The starting design is a 77-residue helical minibinder that sits against the SUKH-3 immunity protein of a toxin-antitoxin system, using its first and third helices.

Target: MGEIAVERRTVEWVSNPRDTESALSWQLERVGSAAWQDWSLKFQRMAFGYAQDSGWHDPADALRWLDHHALLHEGAVPRGALVWYQAADRIRVACSLGSGQVVGPLPSGQVGVAELSELSTDYVWSDAHFPFAH

Starting design: MTEEEMIKAEIRWLKGDFGLPPDMSDDEFYQVFRKHRDIFLQQMLDAGVVSPVQARIKKRLYNNFLKQLEEAGFKPN

Structure prediction before any mutation:
């Protein structure tokens, strides 16, 4: 059996085009919008300033990649982290506002702010990495 | 990366995780994965290769990947 750590590589960190506070403001300005239904990962990528249609298409693909690279965490979620959860049979992603709140396209279909504990009992988080985005 | 390329990469990763032959065909992998994924995961947990938290995440990802394979045309024998 291959060791999980054997195929890991250090993710080359590149600063996102928007910093955390700008990305969160971008999302908060869009609360109420239904334009992002089922596009939770694309919404986060664009919030952090990546304009091209690039990177992972599906939150599950992103989550698998993050898992393979040991970039997923549990416990208290820092402000600006990506929060990966399952609701309505889909893996989805939101961005942490801190204090147990998140922002992003919600299972209801609208961008909104929600208590993480009310969205899912089973979540993990990562830093906001978009290694394949442009 | 195309969906086909992502599927092939994930199969390669999981063969490594489960200790399966690297040259096992994609269809052979699908049949084994469909039937035995929970057993492989339990073995990894028992061996201390993954934590209970990691195992819960992996179980969700394995079930999601099984659906993805079936949507891409893999079928039970």
């Amino acid at each position: 059996m291959g060791e999980i750590a054997v195929e890991r590589r250090t993710v080359e960190w590149v600063s996102n085009p928007r910093d955390t506070e700008s990305a969160l403001s971008w999302q908060l300005e869009r609360v109420g919008s239904a334009a992002w239904q089922d596009w939770s990962l694309k919404f986060q990528r664009m919030a952090f300033g990546y304009a091209q249609d690039s990177g992972w298409h599906d939150p599950a693909d992103a989550l698998r990649w993050l898992d393979h690279h040991a970039l997923l965490h549990e416990g208290a979620v820092p402000r600006g982290a990506l929060v990966w959860y399952q609701a309505a049979d889909r893996i989805r992603v939101a961005c942490s506002l801190g204090s147990g709140q998140v922002v992003g396209p919600l299972p209801s279909g609208q961008v909104g702010v929600a208590e993480l504990s009310e969205l899912s009992t089973d979540y993990v988080w990562s830093d906001a990495h978009f290694p394949f985005a442009h | 990366m195309t969906e086909e390329e992502m599927i092939k990469a994930e199969i390669r990763w999981l063969k490594g995780d489960f200790g399966l032959p690297p040259d096992m065909s994609d269809d052979e992998f699908y049949q084994v994965f469909r039937k035995h994924r929970d057993i492989f995961l339990q073995q990894m947990l028992d061996a201390g290769v993954v934590s209970p938290v990691q195992a819960r995440i992996k179980k969700r990802l394995y079930n999601n990947f099984l659906k993805q394979l079936e949507e891409a045309g893999f079928k039970p024998n």

Helix 3 makes most of the contacts, placing Ile57 on target Val124 and Leu61 on target Leu63, while Arg56, Lys58 and Arg60 pair with target carboxylates. Helix 1 rests on target Asp61, Arg64 and His68. All structures here are computed, and the effect of each edit is inferred from those predictions rather than measured.

The first trial is R56K, at a helix 3 arginine that forms salt bridges with target Glu74 and Asp122. With R56K in place, the binder is predicted to roughly match the starting design, which remains the incumbent, or best so far. The pose shifts and lysine keeps only the Asp122 bridge, suggesting that one pairing suffices.

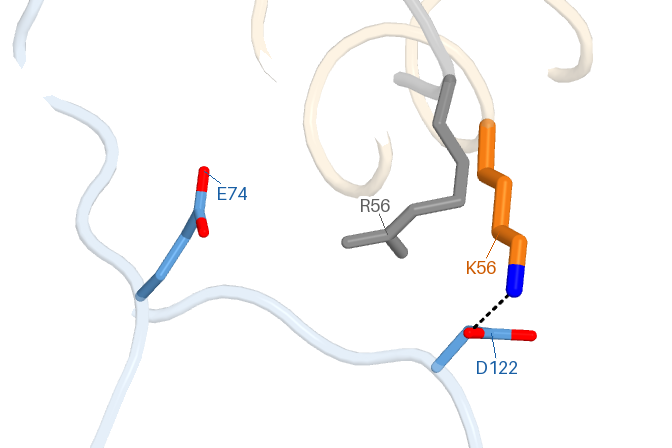
R56K beside target Glu74 and Asp122, with the old side chain gray, the new one orange and target residues blue. Only one of the repeated predictions is pictured each time, with dashes for its possible hydrogen bonds; the text counts only contacts that most of the models share.

G16N+F18L changes two helix 1 residues with no consistent target contact. The modelled interaction loses strength against the incumbent. The binder cannot be placed reliably, and contacts do not explain why; its own fold may be disturbed.

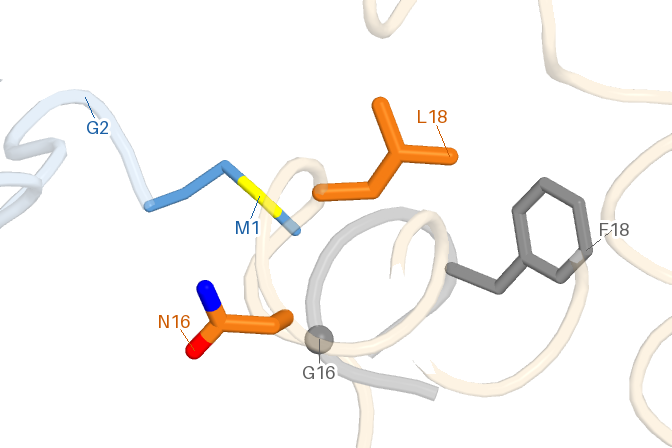
G16N+F18L, shown with target Met1 and Gly2.

Q54K replaces a helix 3 glutamine that has no regular partner on the target. This form is predicted to perform better than the incumbent and is carried forward. In a shifted pose, Lys54 hydrogen-bonds to the backbone of target Leu72 and lies against Glu74, although binder Glu10 loses its hydrogen bond to target His68. A long, positive side chain probably suits this acidic loop.

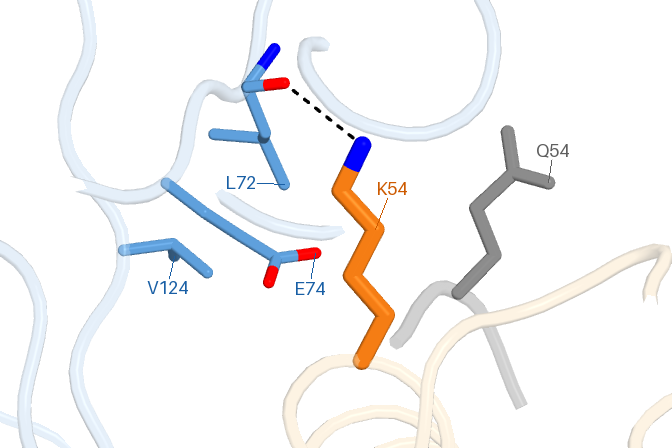
Q54K with target Leu72, Glu74 and Val124.

E10T+L61F alters Glu10 in helix 1, which rests on target Arg64, and Leu61 in helix 3, now nestled among target Ala60, Leu63, Arg64 and Ile91. With both in place, the binder is predicted to fall far below the incumbent. No dependable pose emerges. The ring may be too bulky for the leucine's niche, but the threonine could also be responsible.

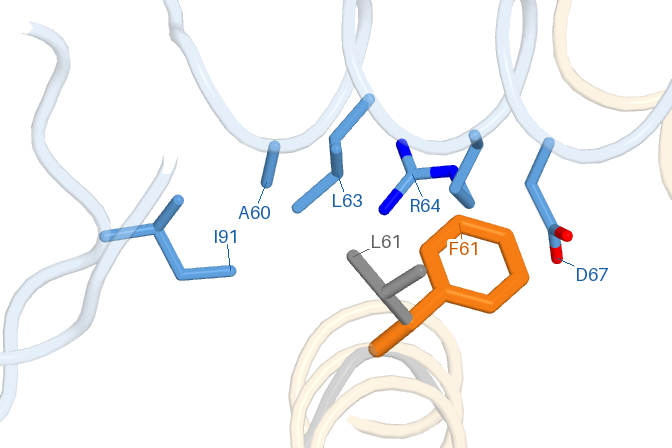
L61F laid onto the earlier design's pose, among target Ala60, Leu63, Arg64, Asp67 and Ile91.

R56Y puts an aromatic ring where arginine pairs with target Asp122. The computed interaction is much weaker than the incumbent's. Tyr56 still touches Asp122 but makes no salt bridge, and binder Trp13 loses its contact with target Trp65 and its hydrogen bond to His68. Since lysine was tolerated, positive charge seems to be what matters.

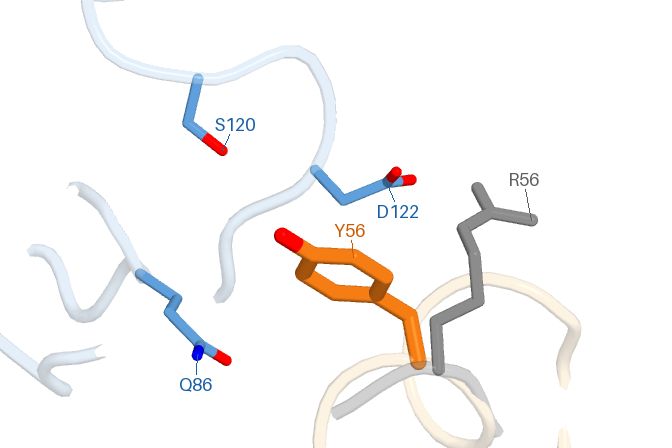
R56Y near target Gln86, Ser120 and Asp122.

V53Y enlarges a helix 3 valine that only grazes target Glu74, Tyr123 and Val124. Against the target, this form is predicted to perform far worse than the incumbent. Its placement becomes uncertain, perhaps because there is too little room for a ring.

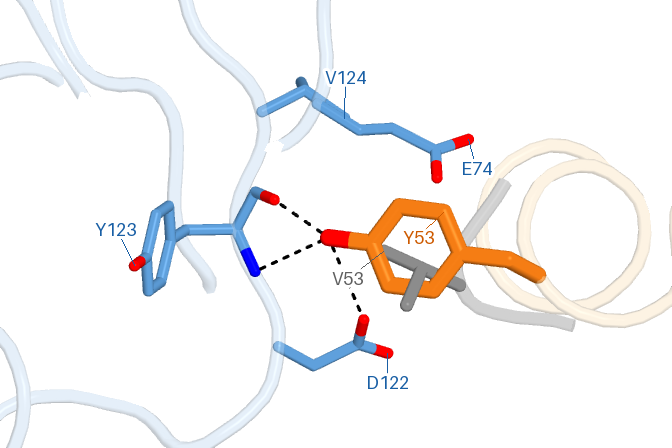
V53Y with target Glu74, Asp122, Tyr123 and Val124.

E3R reverses the charge of a helix 1 glutamate that makes no lasting target contact. With E3R in place, the binder outperforms the incumbent in the prediction, and the edit stays. Arg3 forms a salt bridge with target Asp61, binder Gln68 hydrogen-bonds to the same aspartate, and binder Glu10 regains its bond to target His68. Complementing the acidic surface is the likely benefit, even though binder Trp13 gives up some contacts.

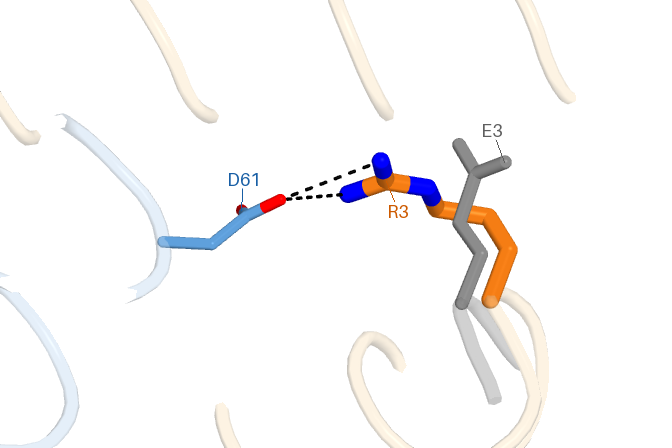
E3R and target Asp61.

A9E+N64D introduces two acids, at Ala9 in helix 1, which has no steady partner, and Asn64 in helix 3, which touches target Ala60 and hydrogen-bonds to target Arg64. The predicted interaction gains strength over the incumbent, so both edits are kept. Glu9 merely brushes target Trp65, as Asp64 does target Ala60 and Arg64. Elsewhere, binder Met6, Ile57 and Arg60 gain contacts with target Asp61, Tyr123 and Asp89, respectively. The interface may settle better overall, but neither edit can be credited alone.

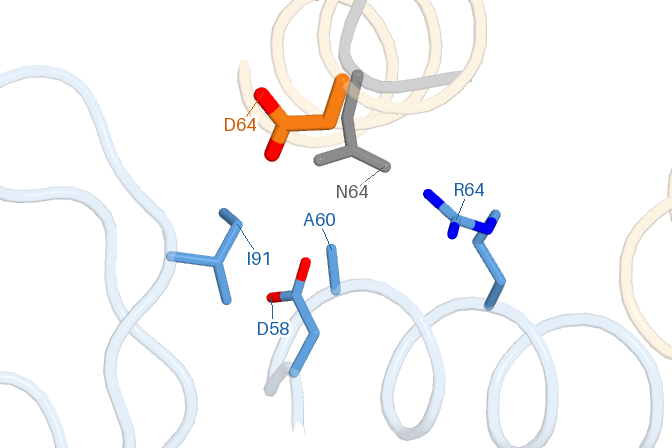
N64D among target Asp58, Ala60, Arg64 and Ile91.

M6V shortens the helix 1 methionine lying against target Asp61. This form is predicted to perform about on a par with the incumbent, and methionine stays. Val6 touches target Trp56 instead, apparently trading one modest contact for another.

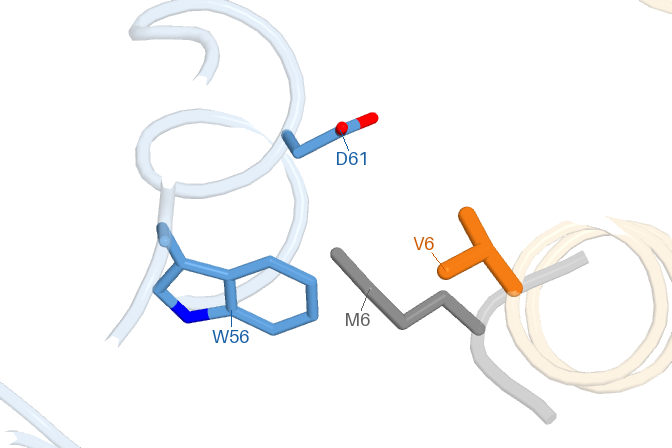
M6V with target Trp56 and Asp61.

K54N replaces the helix 3 lysine, which now leans on target Glu74 and Val124. With K54N in place, the binder is expected to underperform the incumbent. Asn54 only skims target Asp67 and Glu74. Like the original glutamine, it probably lacks the reach and charge to engage the loop.

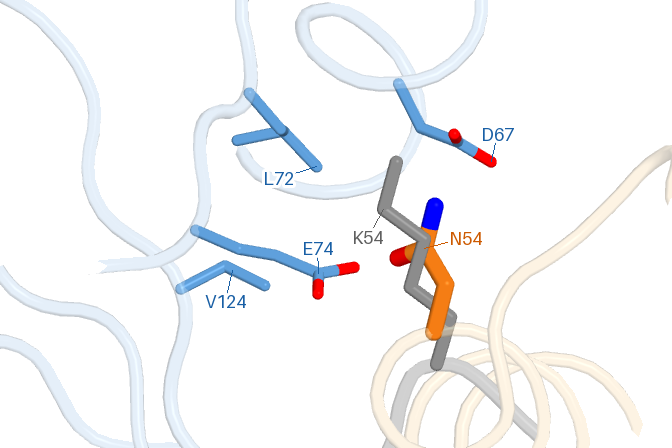
K54N near target Asp67, Leu72, Glu74 and Val124.

R3V+R56M exchanges two arginines, bridged to target Asp61 and Asp122 respectively, for hydrophobic residues. The modelled interaction loses a great deal of strength against the incumbent. Val3 has no stable target contact, and Met56 touches Asp122 without a charge to offer. Losing both salt bridges is the likely cause, though their shares cannot be separated.

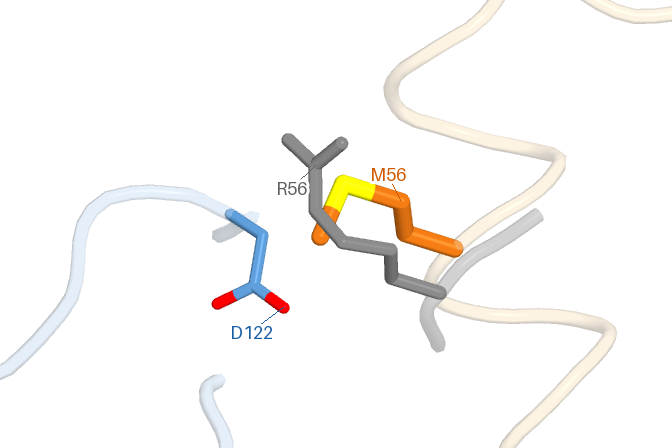
R56M beside target Asp122.

M6L+L61A changes Met6, on target Asp61, and Leu61, which fits against target Ala60, Leu63 and Arg64. This form is computed to perform far worse than the incumbent. Leu6 moves to target His57, while Ala61 keeps only Arg64. Because position 6 tolerated valine, the lost leucine packing is the stronger suspect.

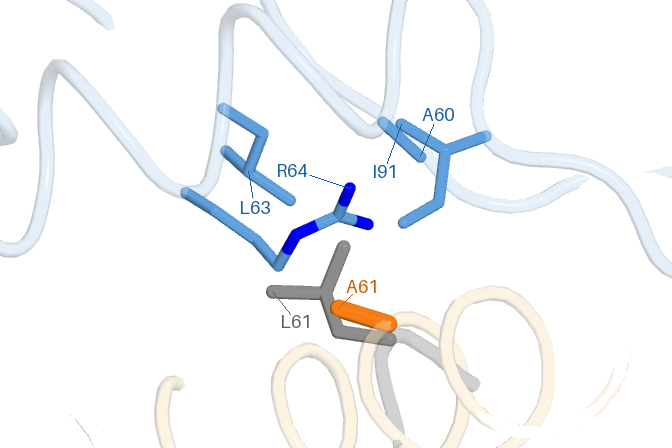
L61A facing target Ala60, Leu63, Arg64 and Ile91.

L61I swaps that same leucine, whose backbone also hydrogen-bonds to target Arg64, for its isomer. With L61I in place, the binder is predicted to underperform the incumbent by a wide margin. Ile61 still meets target Leu63 and Arg64 but loses Ala60 and the hydrogen bond, and binder Ile57 comes off target Tyr123 and Val124. The site seems to select for shape as well as hydrophobicity, which fits the phenylalanine and alanine variants too.

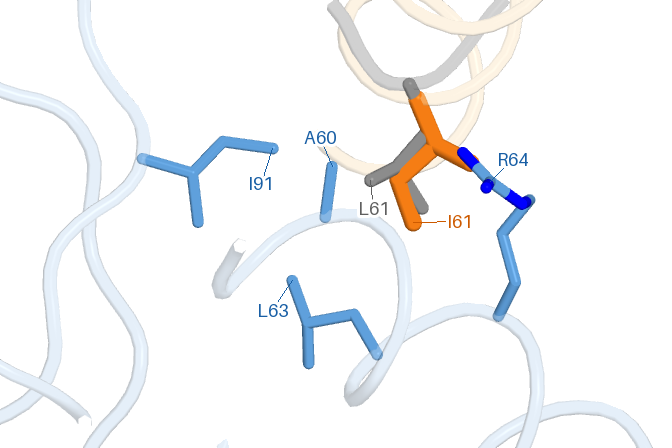
L61I with target Ala60, Leu63, Arg64 and Ile91.

S51N+V53R edits a loop serine hydrogen-bonded to target Glu74, along with the valine lightly touching target Glu74, Asp122 and Tyr123. The predicted interaction is far weaker than the incumbent's. Asn51 keeps the hydrogen bond and Arg53 lies on Glu74, but binder Lys54, Ile57 and Arg60 each lose packing. As with tyrosine, bulk at position 53 may crowd the interface, although S51N could contribute.

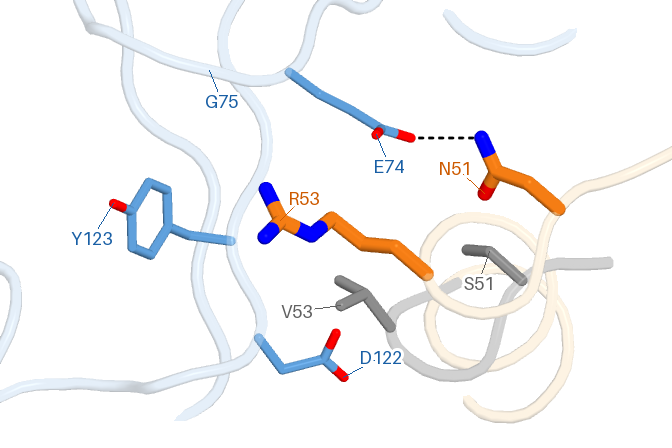
S51N+V53R near target Glu74, Gly75, Asp122 and Tyr123.

E10W+R60V replaces Glu10 in helix 1, which contacts target Arg64 and His68, and Arg60 in helix 3, which bridges to target Asp89, hydrogen-bonds to Gln86 and touches Ile91. This form is predicted to perform better than the incumbent and takes its place. Trp10 spreads across target Trp56, Asp61 and Arg64, Val60 retains contact with target Gln86 and Ile91, and binder Trp13 recovers target Trp65. Added nonpolar packing plausibly outweighs the lost polar bonds, but neither edit is tested alone.

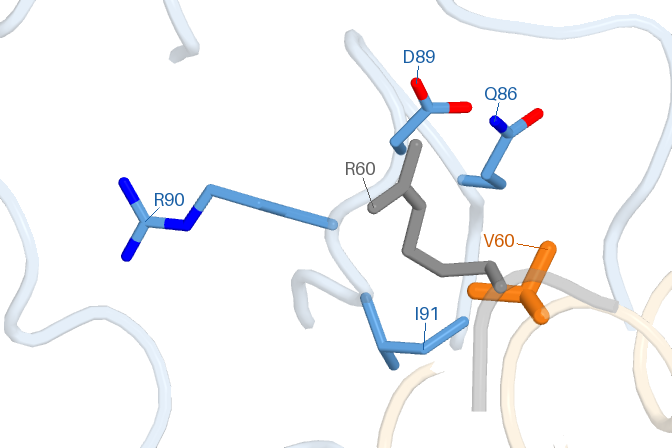
R60V with target Gln86, Asp89, Arg90 and Ile91.

W13L+K58L puts leucines at Trp13 in helix 1, which covers target Trp65, His68 and His69, and Lys58 in helix 3, which pairs with target Asp67. With these in place, the binder is predicted to trail the incumbent badly. Leu13 reaches only His68, and Leu58 scarcely meets Asp67, which now pairs with binder Lys54. The smaller packing surface, the missing charge or both could account for it.

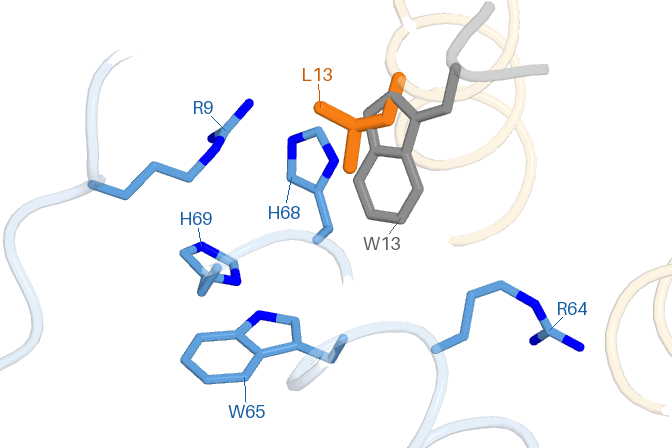
W13L among target Arg9, Arg64, Trp65, His68 and His69.

The best design overall carries E3R+A9E+E10W+Q54K+R60V+N64D. It is predicted to bind far better than the start, with a confidently modelled interface.

Final design: MTREEMIKEWIRWLKGDFGLPPDMSDDEFYQVFRKHRDIFLQQMLDAGVVSPVKARIKKVLYNDFLKQLEEAGFKPN

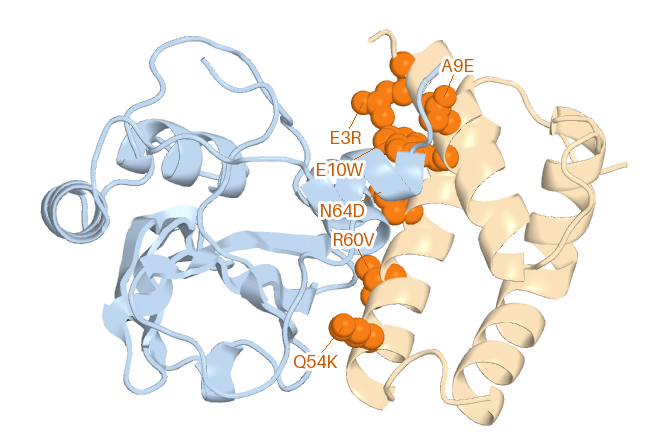
The final complex, with the target pale blue, the binder pale orange and side chains that differ from the start as orange spheres.

For this target, the predictions favor a closely fitted nonpolar center flanked by positive charges. The clearest evidence, from single edits, supports leucine at binder position 61 against target Ala60 and Leu63, arginine at 3 for target Asp61, lysine at 54 for target Leu72 and Glu74, and arginine or lysine at 56 for target Asp122. Paired edits give more tentative support to tryptophans at binder positions 10 and 13 over the target's aromatic residues, lysine at 58 opposite target Asp67, valine at 60 on target Ile91, and the acids at 9 and 64, the latter ending up paired with target Arg64. Binder position 6 accepts either methionine or valine.

The predictions argue against bulky side chains at binder position 53, neutral ones at 54 or 56, and even a subtle change of shape at 61. They also advise care with binder Gly16 and Phe18, where a joint edit is costly despite the absence of steady target contacts.